Target, a polymerase nucleotidyl transferase domain-containing protein from Pseudomonadota (possibly one domain of it): MKPSLLLQSRKKEILAVFGKYPLICNPRVFGSVSRGDDTENSDIDLLVDAKTGTTLLDLGGLQEELQKLLGIKVDLLTPDDISAHFRDKVLTEAVAL

Starting antibody Fv: VH: QVQLVQSGGGVVQPGRSLKLSCLASGYTGDNLILNWVKQRPGRGLEWIGRIDMDDGDTHYNQDFKDRFTISRDKSKNTLYLQMNSLRPEDTAVYYCARLSYTPIADWGQGTLVTVSS VL: DIQMTQSPSTLSASVGDRVTITCKASENVGHLLSWYQQKPGKAPKLLIYGFYRLQTGVPSRFSGSGSGTDFTLTISSLQPDDFATYYCGQTDSDPVTFGQGTKVEVK

Folding the sequences together gives this model.
Amino acid sequence: MKPSLLLQSRKKEILAVFGKYPLICNPRVFGSVSRGDDTENSDIDLLVDAKTGTTLLDLGGLQEELQKLLGIKVDLLTPDDISAHFRDKVLTEAVAL
Amino acid sequence: QVQLVQSGGGVVQPGRSLKLSCLASGYTGDNLILNWVKQRPGRGLEWIGRIDMDDGDTHYNQDFKDRFTISRDKSKNTLYLQMNSLRPEDTAVYYCARLSYTPIADWGQGTLVTVSS
Amino acid sequence: DIQMTQSPSTLSASVGDRVTITCKASENVGHLLSWYQQKPGKAPKLLIYGFYRLQTGVPSRFSGSGSGTDFTLTISSLQPDDFATYYCGQTDSDPVTFGQGTKVEVK
Repeated sequence: MKPSLLLQSRKKEILAVFGKYPLICNPRVFGSVSRGDDTENSDIDLLVDAKTGTTLLDLGGLQEELQKLLGIKVDLLTPDDISAHFRDKVLTEAVAL
Repeated sequence: QVQLVQSGGGVVQPGRSLKLSCLASGYTGDNLILNWVKQRPGRGLEWIGRIDMDDGDTHYNQDFKDRFTISRDKSKNTLYLQMNSLRPEDTAVYYCARLSYTPIADWGQGTLVTVSS
Repeated sequence: DIQMTQSPSTLSASVGDRVTITCKASENVGHLLSWYQQKPGKAPKLLIYGFYRLQTGVPSRFSGSGSGTDFTLTISSLQPDDFATYYCGQTDSDPVTFGQGTKVEVK
């Protein structure tokens, strides 16, 4: 199943997982899914904002739970995790979940 | 699953030129940034430069800027490295590699260039 | 240019050992530090990106930590497949730079 279709069909479950991490907010999708050119082999690229106090355990845990829920690779990034060469492009193309 | 397949290496005499190729497949988006990286035998990794495959914007390591030119053919999804005035110290394996949103992630298999008389 | 200095240059270890490799950047690189594994005759393979994030398919015995300028790659229990050369690299600013490498070899 294409990641774009999977995200759409499982949106309620995805948002419930985010609810376990109150310091991680503003989930957005970018990359091939946001452009609408994803394939069945595409990864899911997610962009989030991490409020002060967010730990690496929080970010890693959330990423792992989403991967388990969806059964495909999820790359969960903050703006600071994106190379300066891409950051403006990603912020512009990202679409809210 | 981006795949990078390299070609174009070989043995050349000092002062000659060589053009390396790197074919990117399994990628169709606007954010394909490809890099060239040099590795001399028994040595570490040295970045040559990169190109945005969409708009052709290039960035070079100053050490290579005079003799090496990075180009692409967007219609063929192919990256090129033109190496001029080759010297014995240019003997190395040359990798093409994709810069993802964070790291250099996907690497080609490498192309050996040997510069000797 | 941002200089990346790895320690040690060579490390002798046995299967089962805990291995620690350090990488120091001359300037703050934020989160944009990656670790690569390279075996003879092969291309580098990405292990860790964003200084702590494990690449898909990489065994969980690999981990990364650090911040800003000081970074560590740890192999919790060395396996036979882990004898290789390891590089750190930064993509925060141009030119992209790599550490000089750390060879992990059989004791």

The site centres on a target loop running from I82 to F86, together with F30, L56, L77, V90 and charged residues including D75, D81, R87 and K89. Antibody residues carry H: for the heavy chain or L: for the light, target residues have no prefix, and numbering is sequential along each chain. Every structure and binding outcome here is computed, not measured.

Does H:I33L/H:T102D/L:L32N compromise binding relative to the starting design?

Prediction: Yes, it does. Originally H:I33 rests on F86, H:T102 on L77 and D81, and L:L32 on I82 and S83. The variant yields no reliable pose. Putting polar groups against hydrophobic residues may hurt, but no mutation can be singled out.

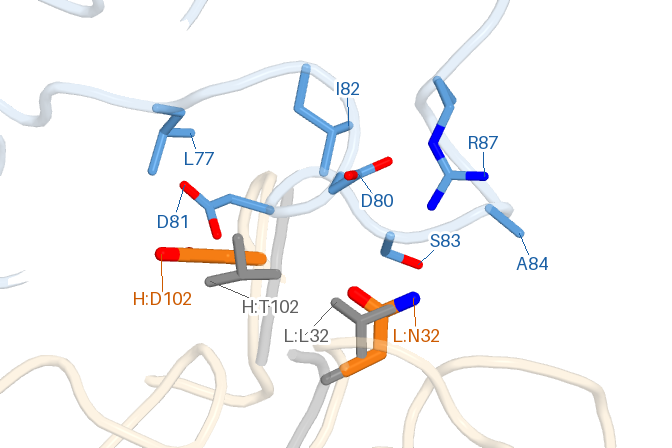
L:L32N and H:T102D near L77, D81, I82 and S83, with old side chains gray, new ones orange and target residues blue. Each close-up shows one of several predicted models, with close polar atoms joined by dashes; only those that persist from model to model count as bonds in the text.

For binding, is H:N31E/H:R50S/L:H31R an upgrade or a downgrade?

Prediction: An upgrade, and it carries forward. In CDR-H1, H:E31 keeps the F86 contact and adds a salt bridge to K89. In CDR-L1, L:R31 turns a hydrogen bond with D81 into a salt bridge. H:S50 gives up arginine's hydrogen bond to H85, while H:L99 and L:D94 now pack against that histidine. Better charge pairing may help, though the credit is shared.

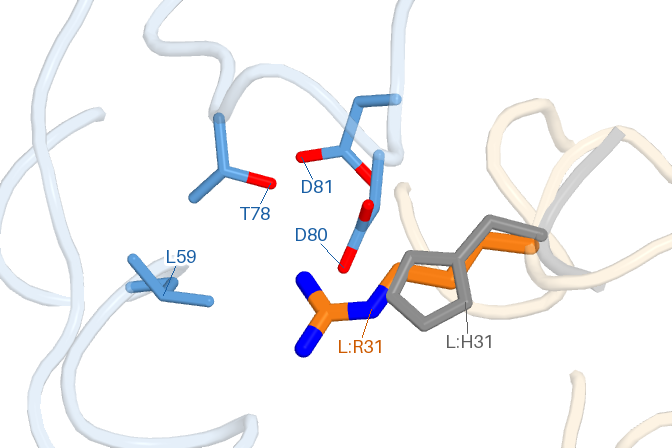
L:H31R beside T78, D80 and D81.

Does H:S50Y improve the fit to the target?

Prediction: No, binding is about unchanged, so serine stays. This CDR-H2 serine only grazes H85, whereas tyrosine packs against it and forms a hydrogen bond. Losing the H:L99 contact with H85 and the L:D92 salt bridge to R87 may offset that.

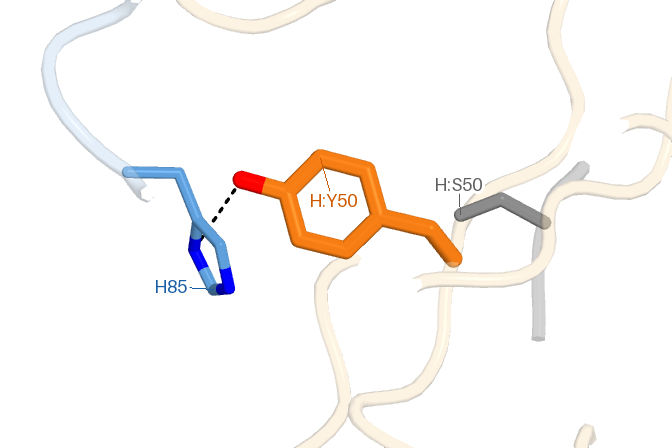
H:S50Y beside H85.

Does H:I33E/H:Y101L/L:R53H weaken binding relative to the best design so far?

Prediction: Yes, it weakens it. H:I33 had touched F86, H:Y101 had lain against F30, D45, F86 and V90, and L:R53 had bonded to Q63, L76 and D81. With all three replaced, no dependable pose emerges to show which loss matters.

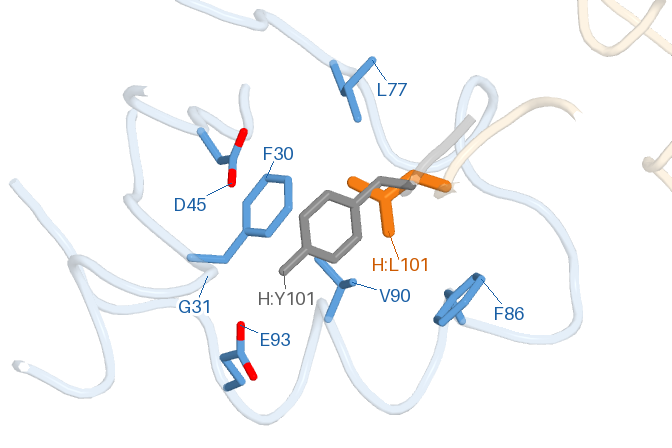
H:Y101L among F30, F86 and V90.

Is H:Y27W/L:R53K a step up or down for binding?

Prediction: Neither; it is a sideways move and is not kept. Neither aromatic residue at H:27 holds a steady target contact. In CDR-L2, lysine preserves arginine's hydrogen bonds to Q63 and the L76 backbone, and its salt bridge goes to D75 instead of D81, apparently an even trade.

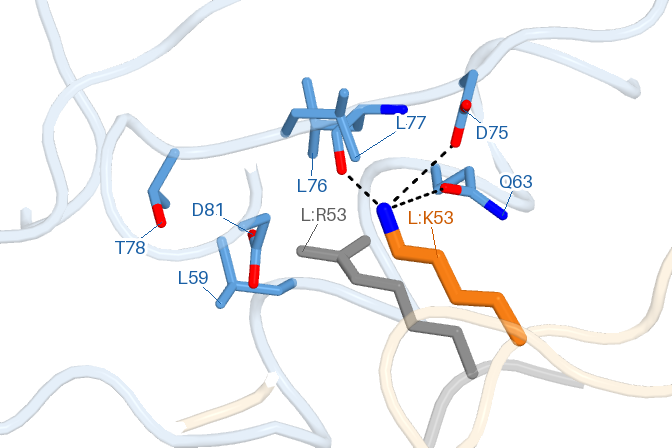
L:R53K near Q63, D75, L76 and D81.

Does H:L99D improve complementarity at the interface?

Prediction: Yes, binding improves, and the mutation is kept. Like leucine, this CDR-H3 aspartate packs against H85 and F86, but it also hydrogen-bonds to H85. A carboxylate suits a histidine ring that can donate a hydrogen bond, which probably explains the gain. H:I33 also reaches H85, and H:D52 regains a salt bridge with K89.

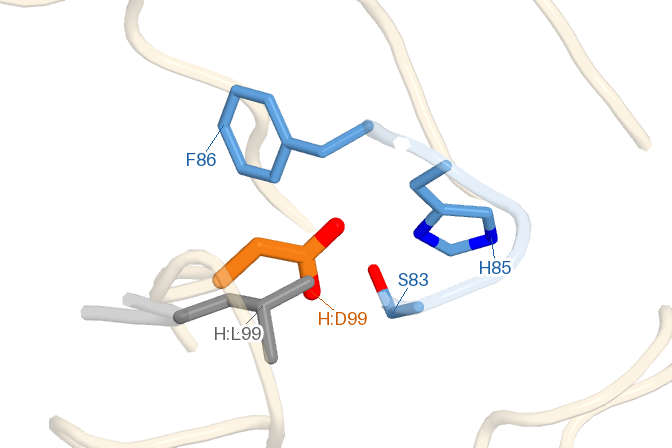
H:L99D beside H85 and F86.

Does L:T91D compromise binding?

Prediction: Yes, it compromises it. This CDR-L3 position keeps its backbone hydrogen bond with A84, and aspartate adds packing on S83. However, hydrogen bonds from H:Y101 to S83, H:T102 to D81 and L:D92 to R87 are lost, suggesting that the new charge unsettles its neighbours.

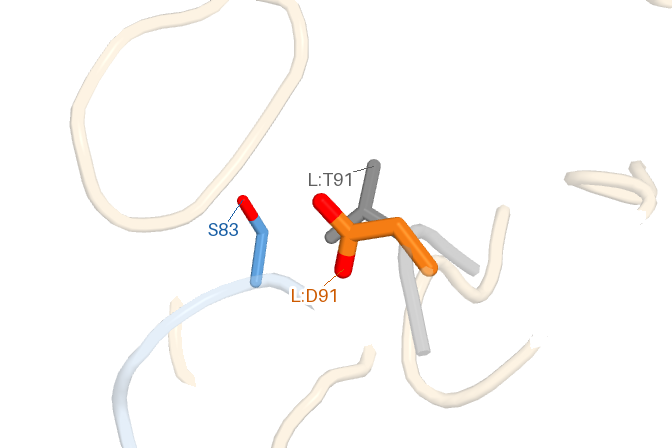
L:T91D beside S83.

For binding, is the reversion L:R31H an upgrade or a downgrade?

Prediction: Neither, and arginine stays. Its salt bridge to D81 and hydrogen bond to T78 give way to histidine packing on D80 and D81, with a hydrogen bond to D81. A full positive charge seems unnecessary here.

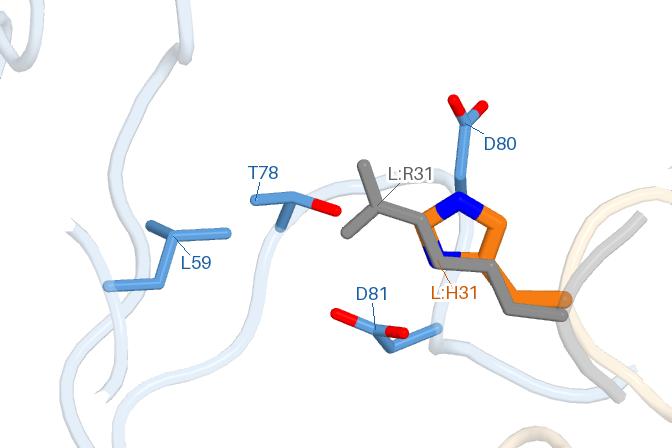
L:R31H near T78, D80 and D81.

Does H:L32Y/H:P103S make a better match for the target?

Prediction: Yes, binding improves, and both mutations carry forward. Neither old residue steadily touches the target, nor does H:Y32, and H:S103 merely brushes S83. Elsewhere H:D55 pairs with K89 and H:T102 returns to L77, while hydrogen bonds to S83 and D81 drop away. Direct contacts do not explain the gain; altered loop shape might.

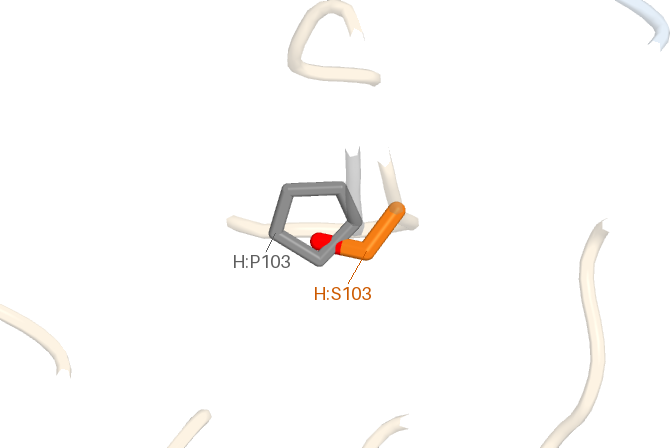
H:P103S, with no target residue close enough to draw.

Does H:E31G/L:Y52K/L:R53G cost binding relative to the best design so far?

Prediction: No, it roughly matches it and is set aside. L:K52 loses most of tyrosine's contact with L56, and L:G53 drops arginine's bonds to L76 and D81. H:E31 by now sits near the like-charged E93, which glycine avoids. Either these effects cancel or the light-chain contacts contribute little.

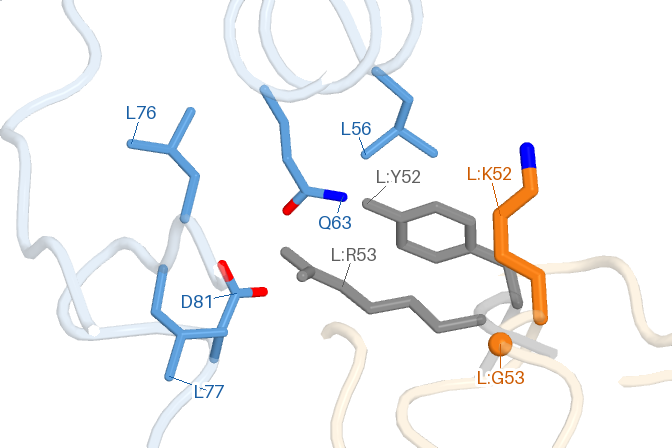
L:R53G and L:Y52K near L56, L76 and D81.

Is H:E31Q an upgrade or a downgrade for binding?

Prediction: Neither, so glutamate remains. Glutamine removes the charge near E93 but makes no lasting contact, while H:G29 and H:D30 pick up hydrogen bonds to R35 and S32. Any repulsion from E93 appears to cost little.

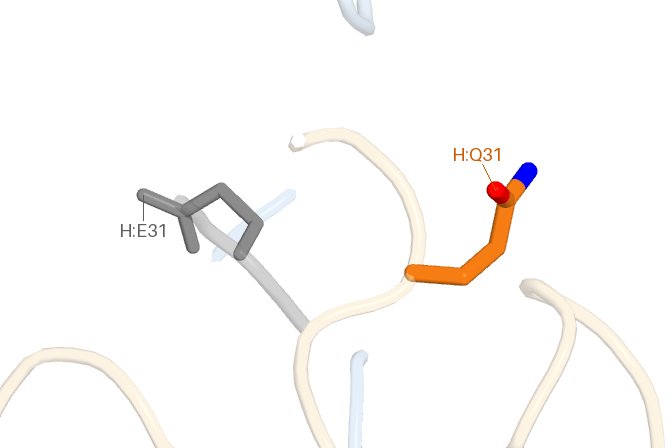
H:E31Q, with the old binder laid onto the new pose and no target residue close enough to draw.

Does L:D94S improve complementarity?

Prediction: No, binding becomes far worse. The CDR-L3 aspartate hydrogen-bonds to H85, whereas the shorter, neutral serine loses touch with the target. Framework residue H:W47 also leaves H85. Since this is a lone mutation, it strongly suggests that the aspartate helps hold the histidine in place.

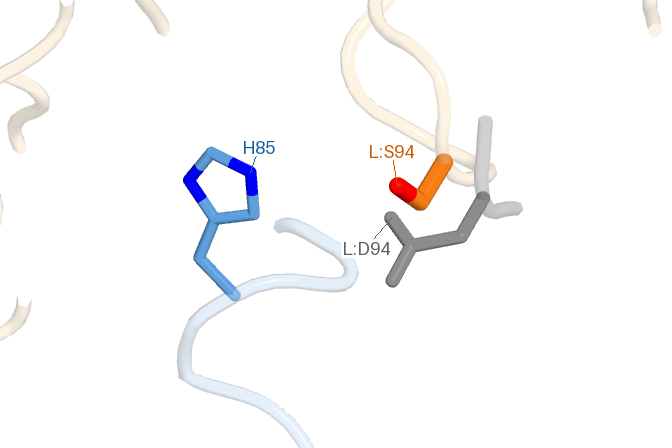
L:D94S beside H85.

Does H:T102K compromise binding?

Prediction: Yes, it does. Lysine retains this CDR-H3 threonine's packing on L77 and adds salt bridges to D45 and D75, but H:W47 and H:D99 stop packing against H85. Accommodating the long side chain may disturb a more valuable part of the interface.

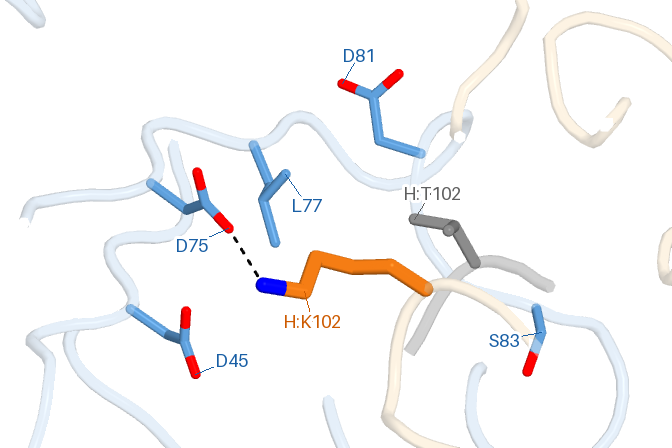
H:T102K near D45, D75 and L77.

Does H:D52S move binding up or down?

Prediction: Neither way, and aspartate is retained. The CDR-H2 salt bridge to K89 disappears, as does the one from H:D55, and serine supplies no replacement. These pairings seem dispensable, perhaps because water competes well for a flexible lysine.

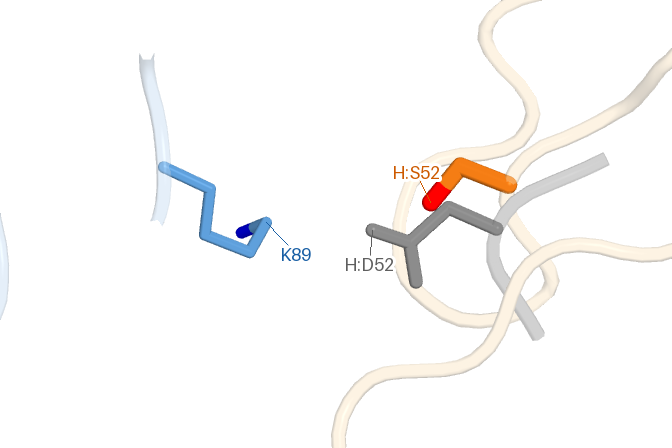
H:D52S beside K89.

Does H:Y101T improve the fit at the interface?

Prediction: No, binding worsens. The CDR-H3 tyrosine spans F30, F86 and V90. Threonine keeps F30 and the backbone pairing with S83, and touches L77 and I82, but loses F86 and V90. This hydrophobic patch probably needs a large ring to cover it.

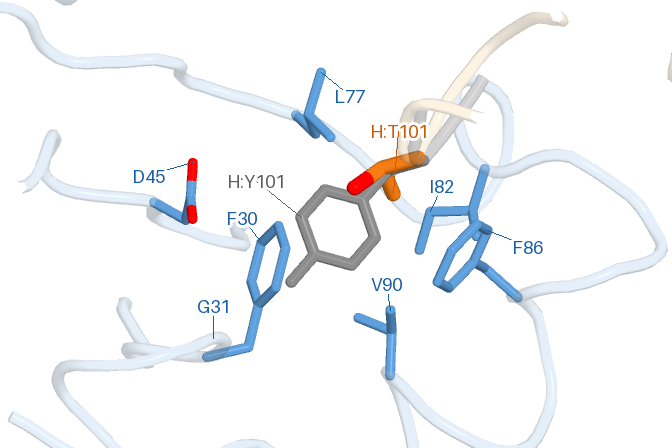
H:Y101T among F30, L77, I82, F86 and V90.

Does L:Y52V/L:T91F/L:D94Q compromise binding relative to the best design so far?

Prediction: Yes, it weakens it. L:V52 scarcely reaches L56, L:F91 simply preserves the backbone bond to A84, and L:Q94 rests against H85 without aspartate's hydrogen bond. That last loss echoes L:D94S, although the other mutations may contribute.

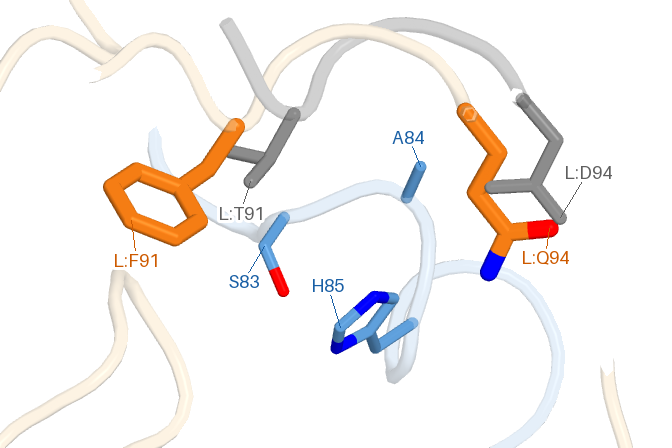
L:T91F and L:D94Q near S83, A84 and H85.

On the present background, is H:S50Y an upgrade or a downgrade for binding?

Prediction: An upgrade, and it is kept. Tyrosine turns serine's glancing touch into packing on H85, this time without a hydrogen bond, and only the H:D55 salt bridge to K89 is lost. The same mutation was neutral earlier, so its value seems to depend on its surroundings, possibly on having H:D99 beside H85.

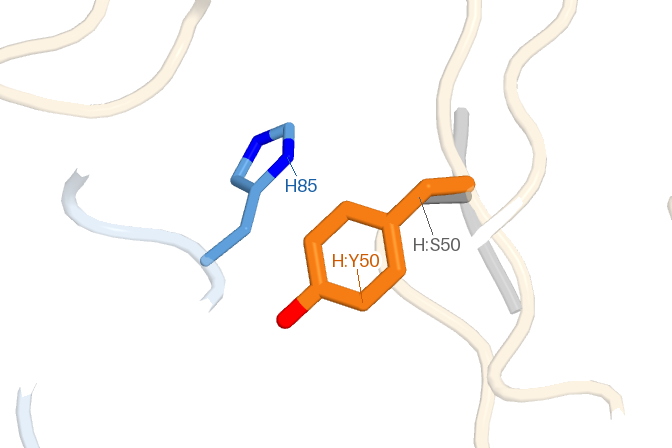
H:S50Y next to H85.

Does H:Y101A/H:S103G/L:D94E improve complementarity?

Prediction: No, binding is far worse. H:A101 still touches F30 and F86 but loses V90 and the backbone pairing with S83, and H:G103 no longer brushes S83. L:E94 keeps a hydrogen bond to H85, yet H:W47 leaves that residue and L:D92 loses its backbone bond to R87. Removing the tyrosine ring is a plausible cause, though it is not isolated here.

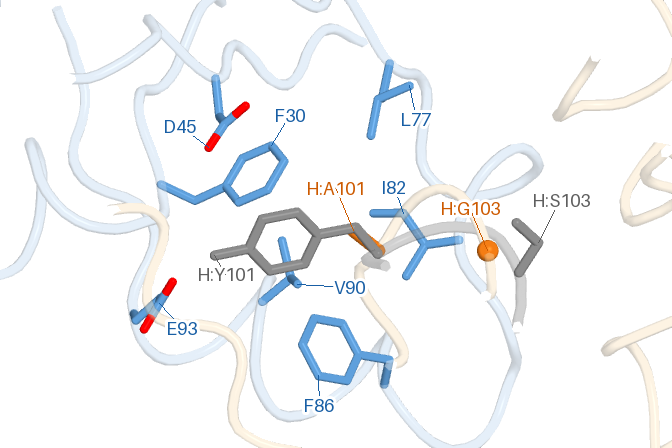
H:Y101A and H:S103G near F30, F86 and V90.

The best design overall combines H:N31E/H:L32Y/H:R50Y/H:L99D/H:P103S/L:H31R. It is predicted to bind far better than the start, with moderate confidence in the modelled interface.

Final sequence: VH: QVQLVQSGGGVVQPGRSLKLSCLASGYTGDEYILNWVKQRPGRGLEWIGYIDMDDGDTHYNQDFKDRFTISRDKSKNTLYLQMNSLRPEDTAVYYCARDSYTSIADWGQGTLVTVSS VL: DIQMTQSPSTLSASVGDRVTITCKASENVGRLLSWYQQKPGKAPKLLIYGFYRLQTGVPSRFSGSGSGTDFTLTISSLQPDDFATYYCGQTDSDPVTFGQGTKVEVK

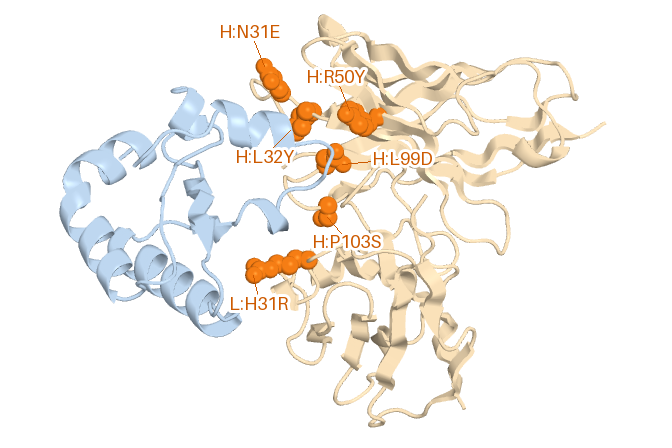
The whole final complex, with the target pale blue, the binder pale orange and side chains that differ from the start as orange spheres.

What, then, does this target want from a binder? The predictions favor surrounding H85, with aspartates at L:94 and H:99 for hydrogen bonds and, in the final setting, tyrosine at H:50 for packing alongside H:W47 and H:I33. They favor a large aromatic residue at H:101 across F30, F86 and V90, and threonine at H:102 and L:91. H:Y32 and H:S103 help as a pair, for reasons the contacts leave open.

Charge pairing elsewhere appears more forgiving: L:31 accepts arginine or histidine beside D81, and the salt bridges to K89 can go. The predictions argue against shrinking H:Y101, removing the carboxylate at L:94, placing aspartate at L:91, or gaining new salt bridges at the expense of packing around H85.